A tyrosine on one of the target's helices stands in the middle of this binding site, with leucines nearby and an exposed strand edge alongside. The target is the UPF0102 protein GX276_04495 from a Clostridiaceae bacterium, and the binder is an 85-residue miniprotein. All structures and changes in binding described here are computed, not measured.

Target sequence: MRTLTCKQNIIKGQVAEQAAVDYLVGLGYQILARNYRVHRLGELDLIAELEGKLTVVEVKARHRADLYGGLESSITPAKLRRIRRTTSFYLQENRLMHKDVYILAIFVKIDQWGKSTELSVVPIEWR

Starting binder: MSREELEDGESVLLELRHMIIDLKGLSKGEPVKVRFIFLVRVGDEVKEASLTATMSPEDIRRVQHMAASGASASSILEAIRRSQQ

In silico complex, binder last:
Amino acid sequence: MRTLTCKQNIIKGQVAEQAAVDYLVGLGYQILARNYRVHRLGELDLIAELEGKLTVVEVKARHRADLYGGLESSITPAKLRRIRRTTSFYLQENRLMHKDVYILAIFVKIDQWGKSTELSVVPIEWR
Amino acid sequence: MSREELEDGESVLLELRHMIIDLKGLSKGEPVKVRFIFLVRVGDEVKEASLTATMSPEDIRRVQHMAASGASASSILEAIRRSQQ
Repeated sequence: MRTLTCKQNIIKGQVAEQAAVDYLVGLGYQILARNYRVHRLGELDLIAELEGKLTVVEVKARHRADLYGGLESSITPAKLRRIRRTTSFYLQENRLMHKDVYILAIFVKIDQWGKSTELSVVPIEWR
Repeated sequence: MSREELEDGESVLLELRHMIIDLKGLSKGEPVKVRFIFLVRVGDEVKEASLTATMSPEDIRRVQHMAASGASASSILEAIRRSQQ
């Protein structure tokens, strides 16, 4: 049943995104947007704010949390370029072009029962 | 690389790669275990070194914000060490 596998991946993505939101909110971040999408340009998983600084967050569910030593390569130059362009559009649309902006990748370990158990935060260089 | 080598001073800290937080232990107001993975240079080699600390949500926020804002690995390490006093 291919639909079961597809539904499982969607659910794990939703669990991972919510775990990242809960984590950031618990640290005092405000979530400004979720699943921000610009047609033909790209999408951003989360846009968060803390102390006047914006953080764009990419969230991925991981079944193999033991492979943290390759997480930086999960964000390709092409993906980063797309993130930067979409972020620039968000800033322009909301008149925030002079805000400091940062990127984090958050990898969420999801166990076989669909529960988030561990979270890895990877700062990503802009330039 | 071990905590002892990281504290020895013979290695050169390059960058923080990961903060790994155990979500099962996470609760509001309670310290949780965080494992930090750094890249370090030892001689001609670049290695990963880990440091584990039990940190309050406030201290995690501070270190994460520093890392997200591009703070140096040395500054991040110092902030982690201060949280352990």

At the start, the binder's first strand pairs with the target's edge, with backbone hydrogen bonds from binder M19 to target V121 and from binder I21 to target L119. Binder L23, in the following loop, continues the pairing at target T117. The binder's first helix covers the neighboring surface, including the central tyrosine, target Y23. Each trial mutates the best design so far.

## Trial 1: M19Q

M19Q, in the binder's pairing strand, is predicted to hurt binding badly. Glutamine keeps the backbone hydrogen bond to target V121, although binder Q64 stops packing against that valine. So small a change in contacts does not explain so large a loss, and the starting design stays in place.

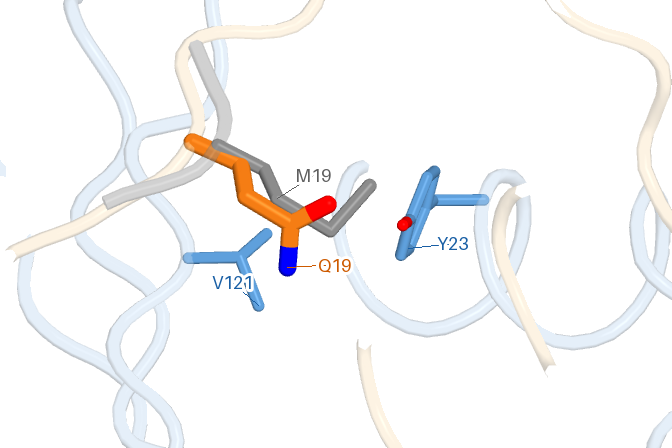
M19Q near target Y23 and V121, with the old side chain in gray, the new one in orange and target residues in blue. The close-ups each come from a single predicted structure, whose polar contacts are dashed; the text goes by what most predictions agree on, which may be fewer bonds.

## Trial 2: I21L and D22A

The prediction places I21L with D22A far below the starting design. Binder I21 packs against target Y23 and V121 while its backbone bonds to L119, whereas binder D22 only grazes target T117. The variant cannot be placed reliably on the target, so its contacts are unknown. Leucine favors strands less than isoleucine does, which may matter, but either mutation could be responsible.

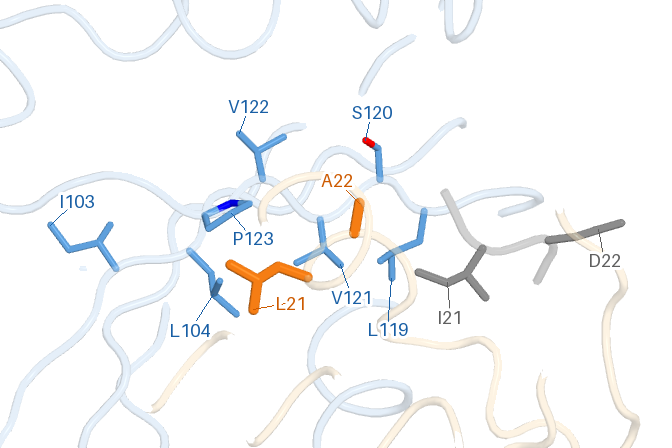
I21L and D22A laid onto the earlier design's pose, with target I103, L104 and L119 through P123.

## Trial 3: I20L and K24E

The expected consequence of I20L with K24E is essentially unchanged binding. In the strand, the new leucine keeps isoleucine's contact with target E118 and adds Y68 and S120. In the loop, lysine only brushes target T117, and glutamate finds no lasting partner. Touching more of the target brings no evident benefit here, and neither mutation is kept.

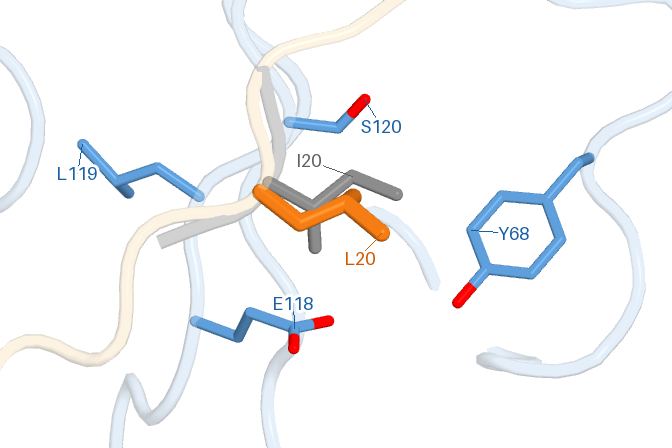
I20L with target Y68, E118, L119 and S120.

## Trial 4: Q64L

Relative to the starting design, Q64L seems in the model to disfavor complex formation. Binder Q64, on the helix, hydrogen-bonds to target Y23 and Y29 and packs against Y23, L104 and V121. Leucine still meets Y23 and V121 and trades L104 for L27, but it cannot make the hydrogen bonds. The tyrosine hydroxyls probably need a polar partner within this otherwise greasy patch.

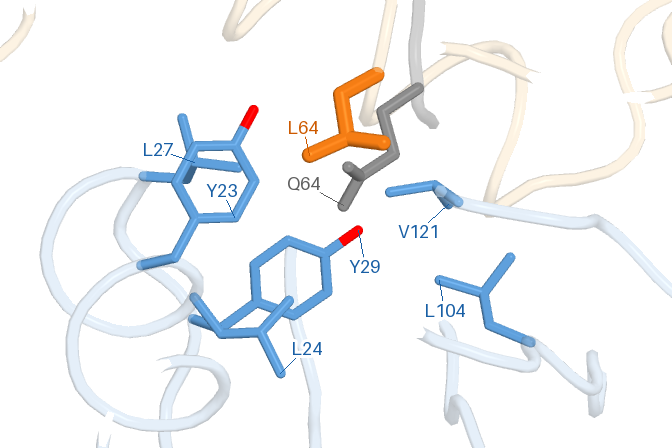
Q64L among target Y23, L24, L27, Y29, L104 and V121.

## Trial 5: Q64M

Q64M is predicted to be strongly affinity-reducing. Methionine is flexible and close to glutamine in length, and it packs against target Y23, L27, Y29 and L104. Again the hydrogen bonds disappear, suggesting that filling the space cannot replace the amide. The contacts do not show why it fares worse than leucine.

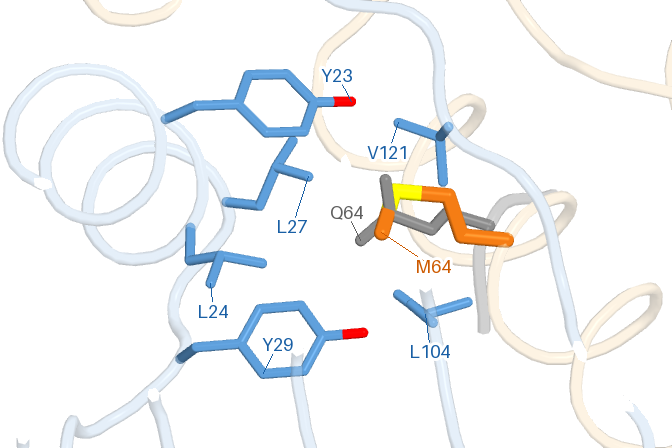
Q64M among target Y23, L24, L27, Y29, L104 and V121.

## Trial 6: H18F and Q64I

H18F with Q64I greatly hurts computed binding. On the strand, phenylalanine keeps histidine's contact with target L71 and adds Y68 and V122, but gives up a hydrogen bond to S120. On the helix, isoleucine packs against target Y23 and L104 without bonding to either tyrosine. The loss fits the earlier replacements of binder Q64, though H18F may contribute.

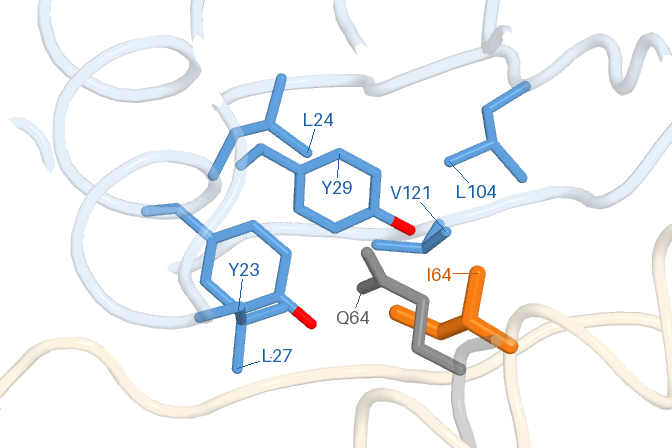
Q64I among target Y23, L24, L27, Y29, L104 and V121.

## Trial 7: M19E

Modelling puts M19E below the starting design. Glutamate lies against target S120, the backbone bond from this position to V121 is lost, and the binder shifts. Binder H18 takes over the pairing with target V121 and bonds to Y23. Meanwhile binder R17 loses its salt bridge to target E72, and binder I21 leaves target Y23. The rearranged strand appears to be a poorer fit.

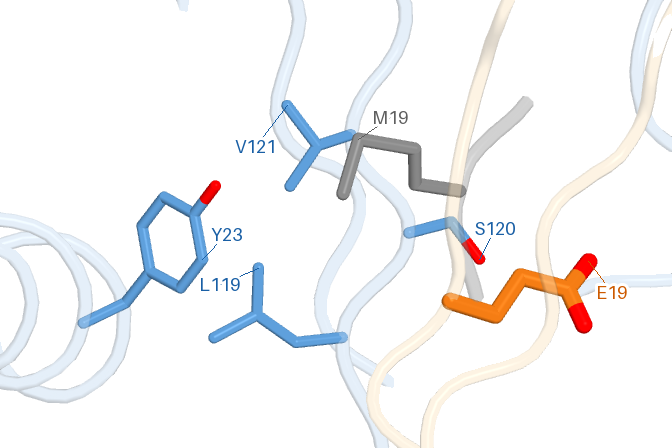
M19E with target Y23, L119, S120 and V121.

## Trial 8: I20W

The predicted result of I20W is weakened binding. Where isoleucine touches target E118, tryptophan also reaches L67, L71 and S120, and binder I21 gains packing against target L119. These added contacts do not account for the loss, though the bulky ring may be awkward to accommodate. The starting design remains the best design so far.

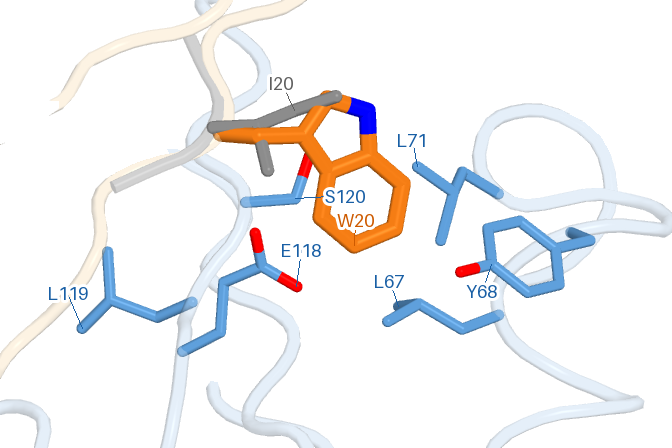
I20W with target L67, Y68, L71, E118, L119 and S120.

## Trial 9: H65Q

Compared with the starting design, H65Q is predicted to favor complex formation. Histidine at this helix position rests against target L50 and K53. Glutamine lets go of K53, keeps L50 and hydrogen-bonds to Y29. Its flexible amide likely suits a tyrosine hydroxyl beside a hydrophobic surface, much as that of binder Q64 does. H65Q is carried forward.

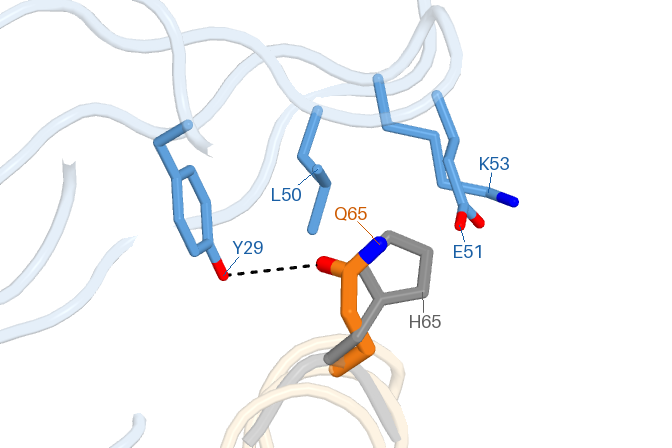
H65Q with target Y29, L50, E51 and K53.

## Trial 10: P57I and Q64L

P57I with Q64L comes out as sharply affinity-reducing in the prediction. Binder P57, in the helix, hardly reaches target G26 and L27, while isoleucine packs against L27. Leucine at binder position 64 again forfeits the bonds to target Y23 and Y29, and binder I60 loses contact with target Y23. Even with binder Q65 present, the amide at 64 seems to be needed, although the effect of P57I cannot be separated.

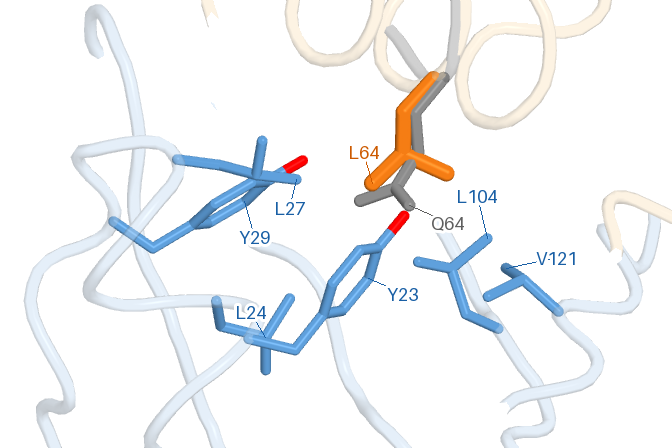
Q64L, from the pair with P57I, among target Y23, L24, L27, Y29, L104 and V121.

## Trial 11: I21M and A67L

I21M with A67L neither helps nor hurts predicted binding appreciably. Methionine preserves the backbone bond to target L119 and the contact with Y23, while exchanging packing on V121 for L119. On the helix, leucine meets target V121 where alanine meets P123. Nearby contacts are both gained and lost, so the pair appears mainly to redistribute packing. It is not kept.

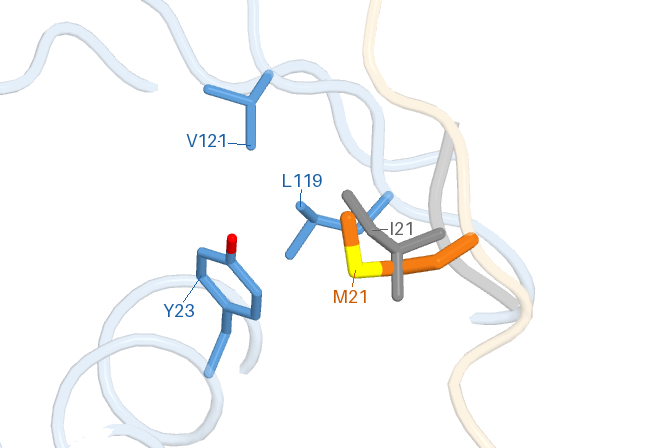
I21M with target Y23, L119 and V121.

## Trial 12: I21V and A68L

The prediction places I21V with A68L above the best design so far. Valine, branched like isoleucine and well suited to a strand, keeps target Y23 and the backbone bond to L119. It no longer packs against target V121, but binder M19 now does. On the helix, A68 touches only target Y102 in the preceding design, whereas leucine spans Y102, L104 and P123.

Fuller coverage of that hydrophobic patch is a plausible source of the gain, but neither mutation is tested alone. Both are carried forward with H65Q.

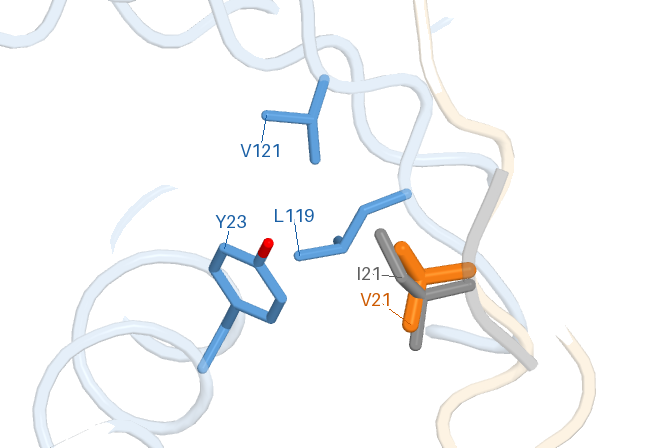
I21V with target Y23, L119 and V121.

## Trial 13: H18G

The computed consequence of H18G is preserved binding. By now binder H18 packs against target V122 and no longer bonds to S120. Glycine makes only glancing contact with target L71 and V121 through P123, so the histidine side chain seems to contribute little in this design. With no clear gain, H18 stays.

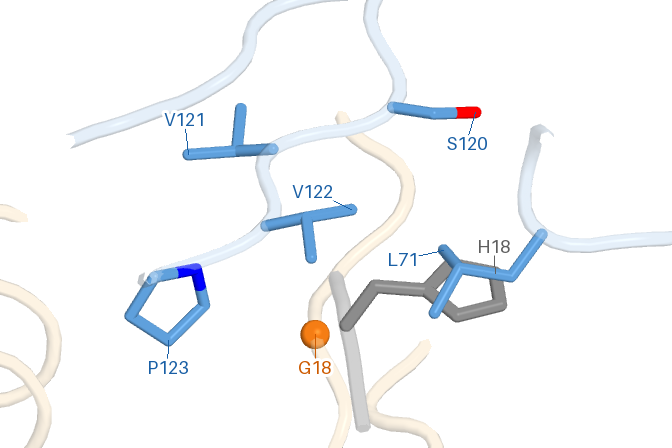
H18G with target L71, S120, V121, V122 and P123.

## Trial 14: S69A

In the model, S69A seems to leave complex formation unaffected. Serine and alanine both just skim target Y102, suggesting that the hydroxyl has little role at this edge of the helix contact. Binder E15 also comes near the like-charged target E72, with no apparent net cost. The mutation is not kept.

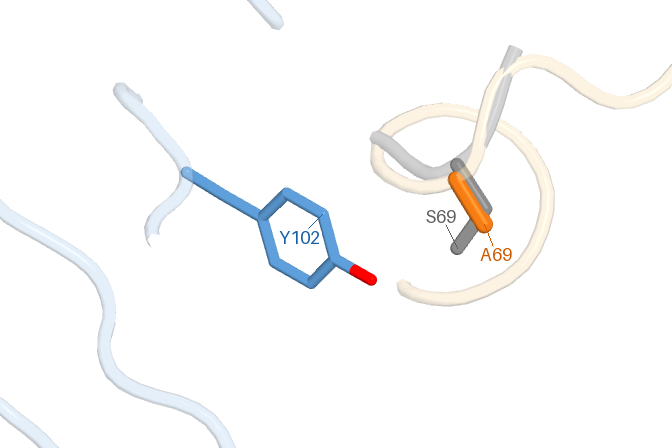
S69A beside target Y102.

## Trial 15: M19V and L68D

M19V with L68D is expected to reduce affinity greatly. Valine retains the backbone bond to target V121 but loses methionine's packing there. Aspartate loses target P123 and sets a charge against Y102 and L104, where shedding its water is probably costly. Binder Q64 also loses its bond to target Y29 and its packing on Y23 and L104. Strand and helix both suffer, so the loss cannot be assigned to one mutation.

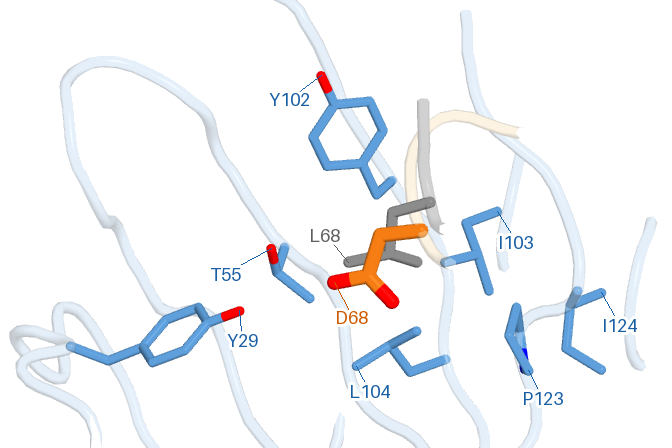
L68D with target Y29, T55, Y102, I103, L104, P123 and I124.

## Trial 16: M19K and I60V

M19K with I60V has little effect on predicted binding. Lysine leaves target V121 for E118 and S120, and the shorter valine on the helix keeps target L27 but loses Y23. The binder shifts: its V21 loses the backbone bond to target L119, while its R17 forms a salt bridge with target D66. New contacts may offset the lost ones, so this tie does not show that either mutation is harmless in the earlier pose. Neither is kept.

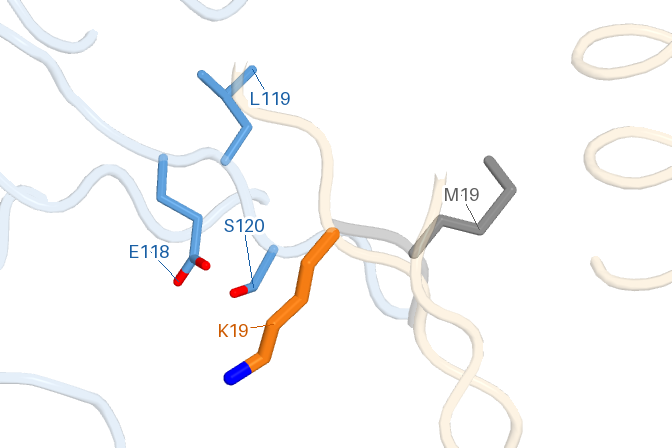
M19K with target E118, L119 and S120, the old binder laid onto the new pose.

## The resulting design

The best design overall comes from trial 12 and carries I21V, H65Q and A68L. It is predicted to bind far better than the starting design, with a confidently modelled interface.

Final binder: MSREELEDGESVLLELRHMIVDLKGLSKGEPVKVRFIFLVRVGDEVKEASLTATMSPEDIRRVQQMALSGASASSILEAIRRSQQ

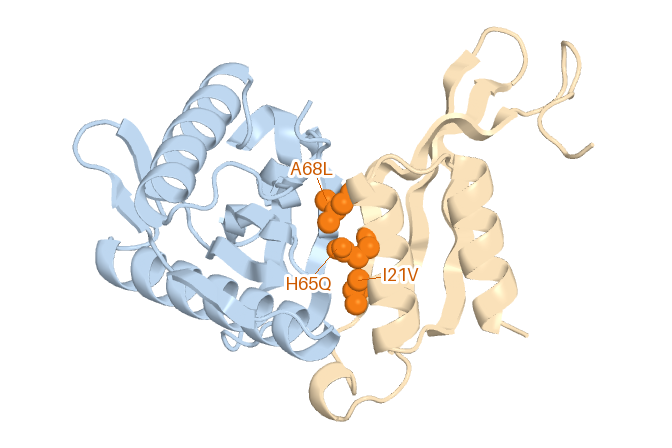
The whole final complex, with the target in pale blue, the binder in pale orange and the side chains that differ from the start as orange spheres.

## What this target wants

The predictions favor a binder strand paired with target T117, L119 and V121, through binder positions 23, 21 and 19 respectively. Methionine is the best-supported choice at 19, and a hydrophobic residue such as valine or isoleucine suits 21, against target Y23.

On the binder's helix, they favor glutamine at 64, bonding to target Y23 and Y29, and glutamine at 65, also bonding to Y29. Around these amides, binder I60 and the chain of R61 cover target L27. Leucine at binder position 68, favored together with valine at 21, covers target Y102, L104 and P123. Binder positions 18 and 69 tolerate smaller residues.

The predictions argue against hydrophobic replacements at binder position 64, glutamine or glutamate at 19, tryptophan at 20 and, less certainly, aspartate at 68. Added packing looks most promising where the target surface is nonpolar and the hydrogen bonds to its tyrosines stay intact.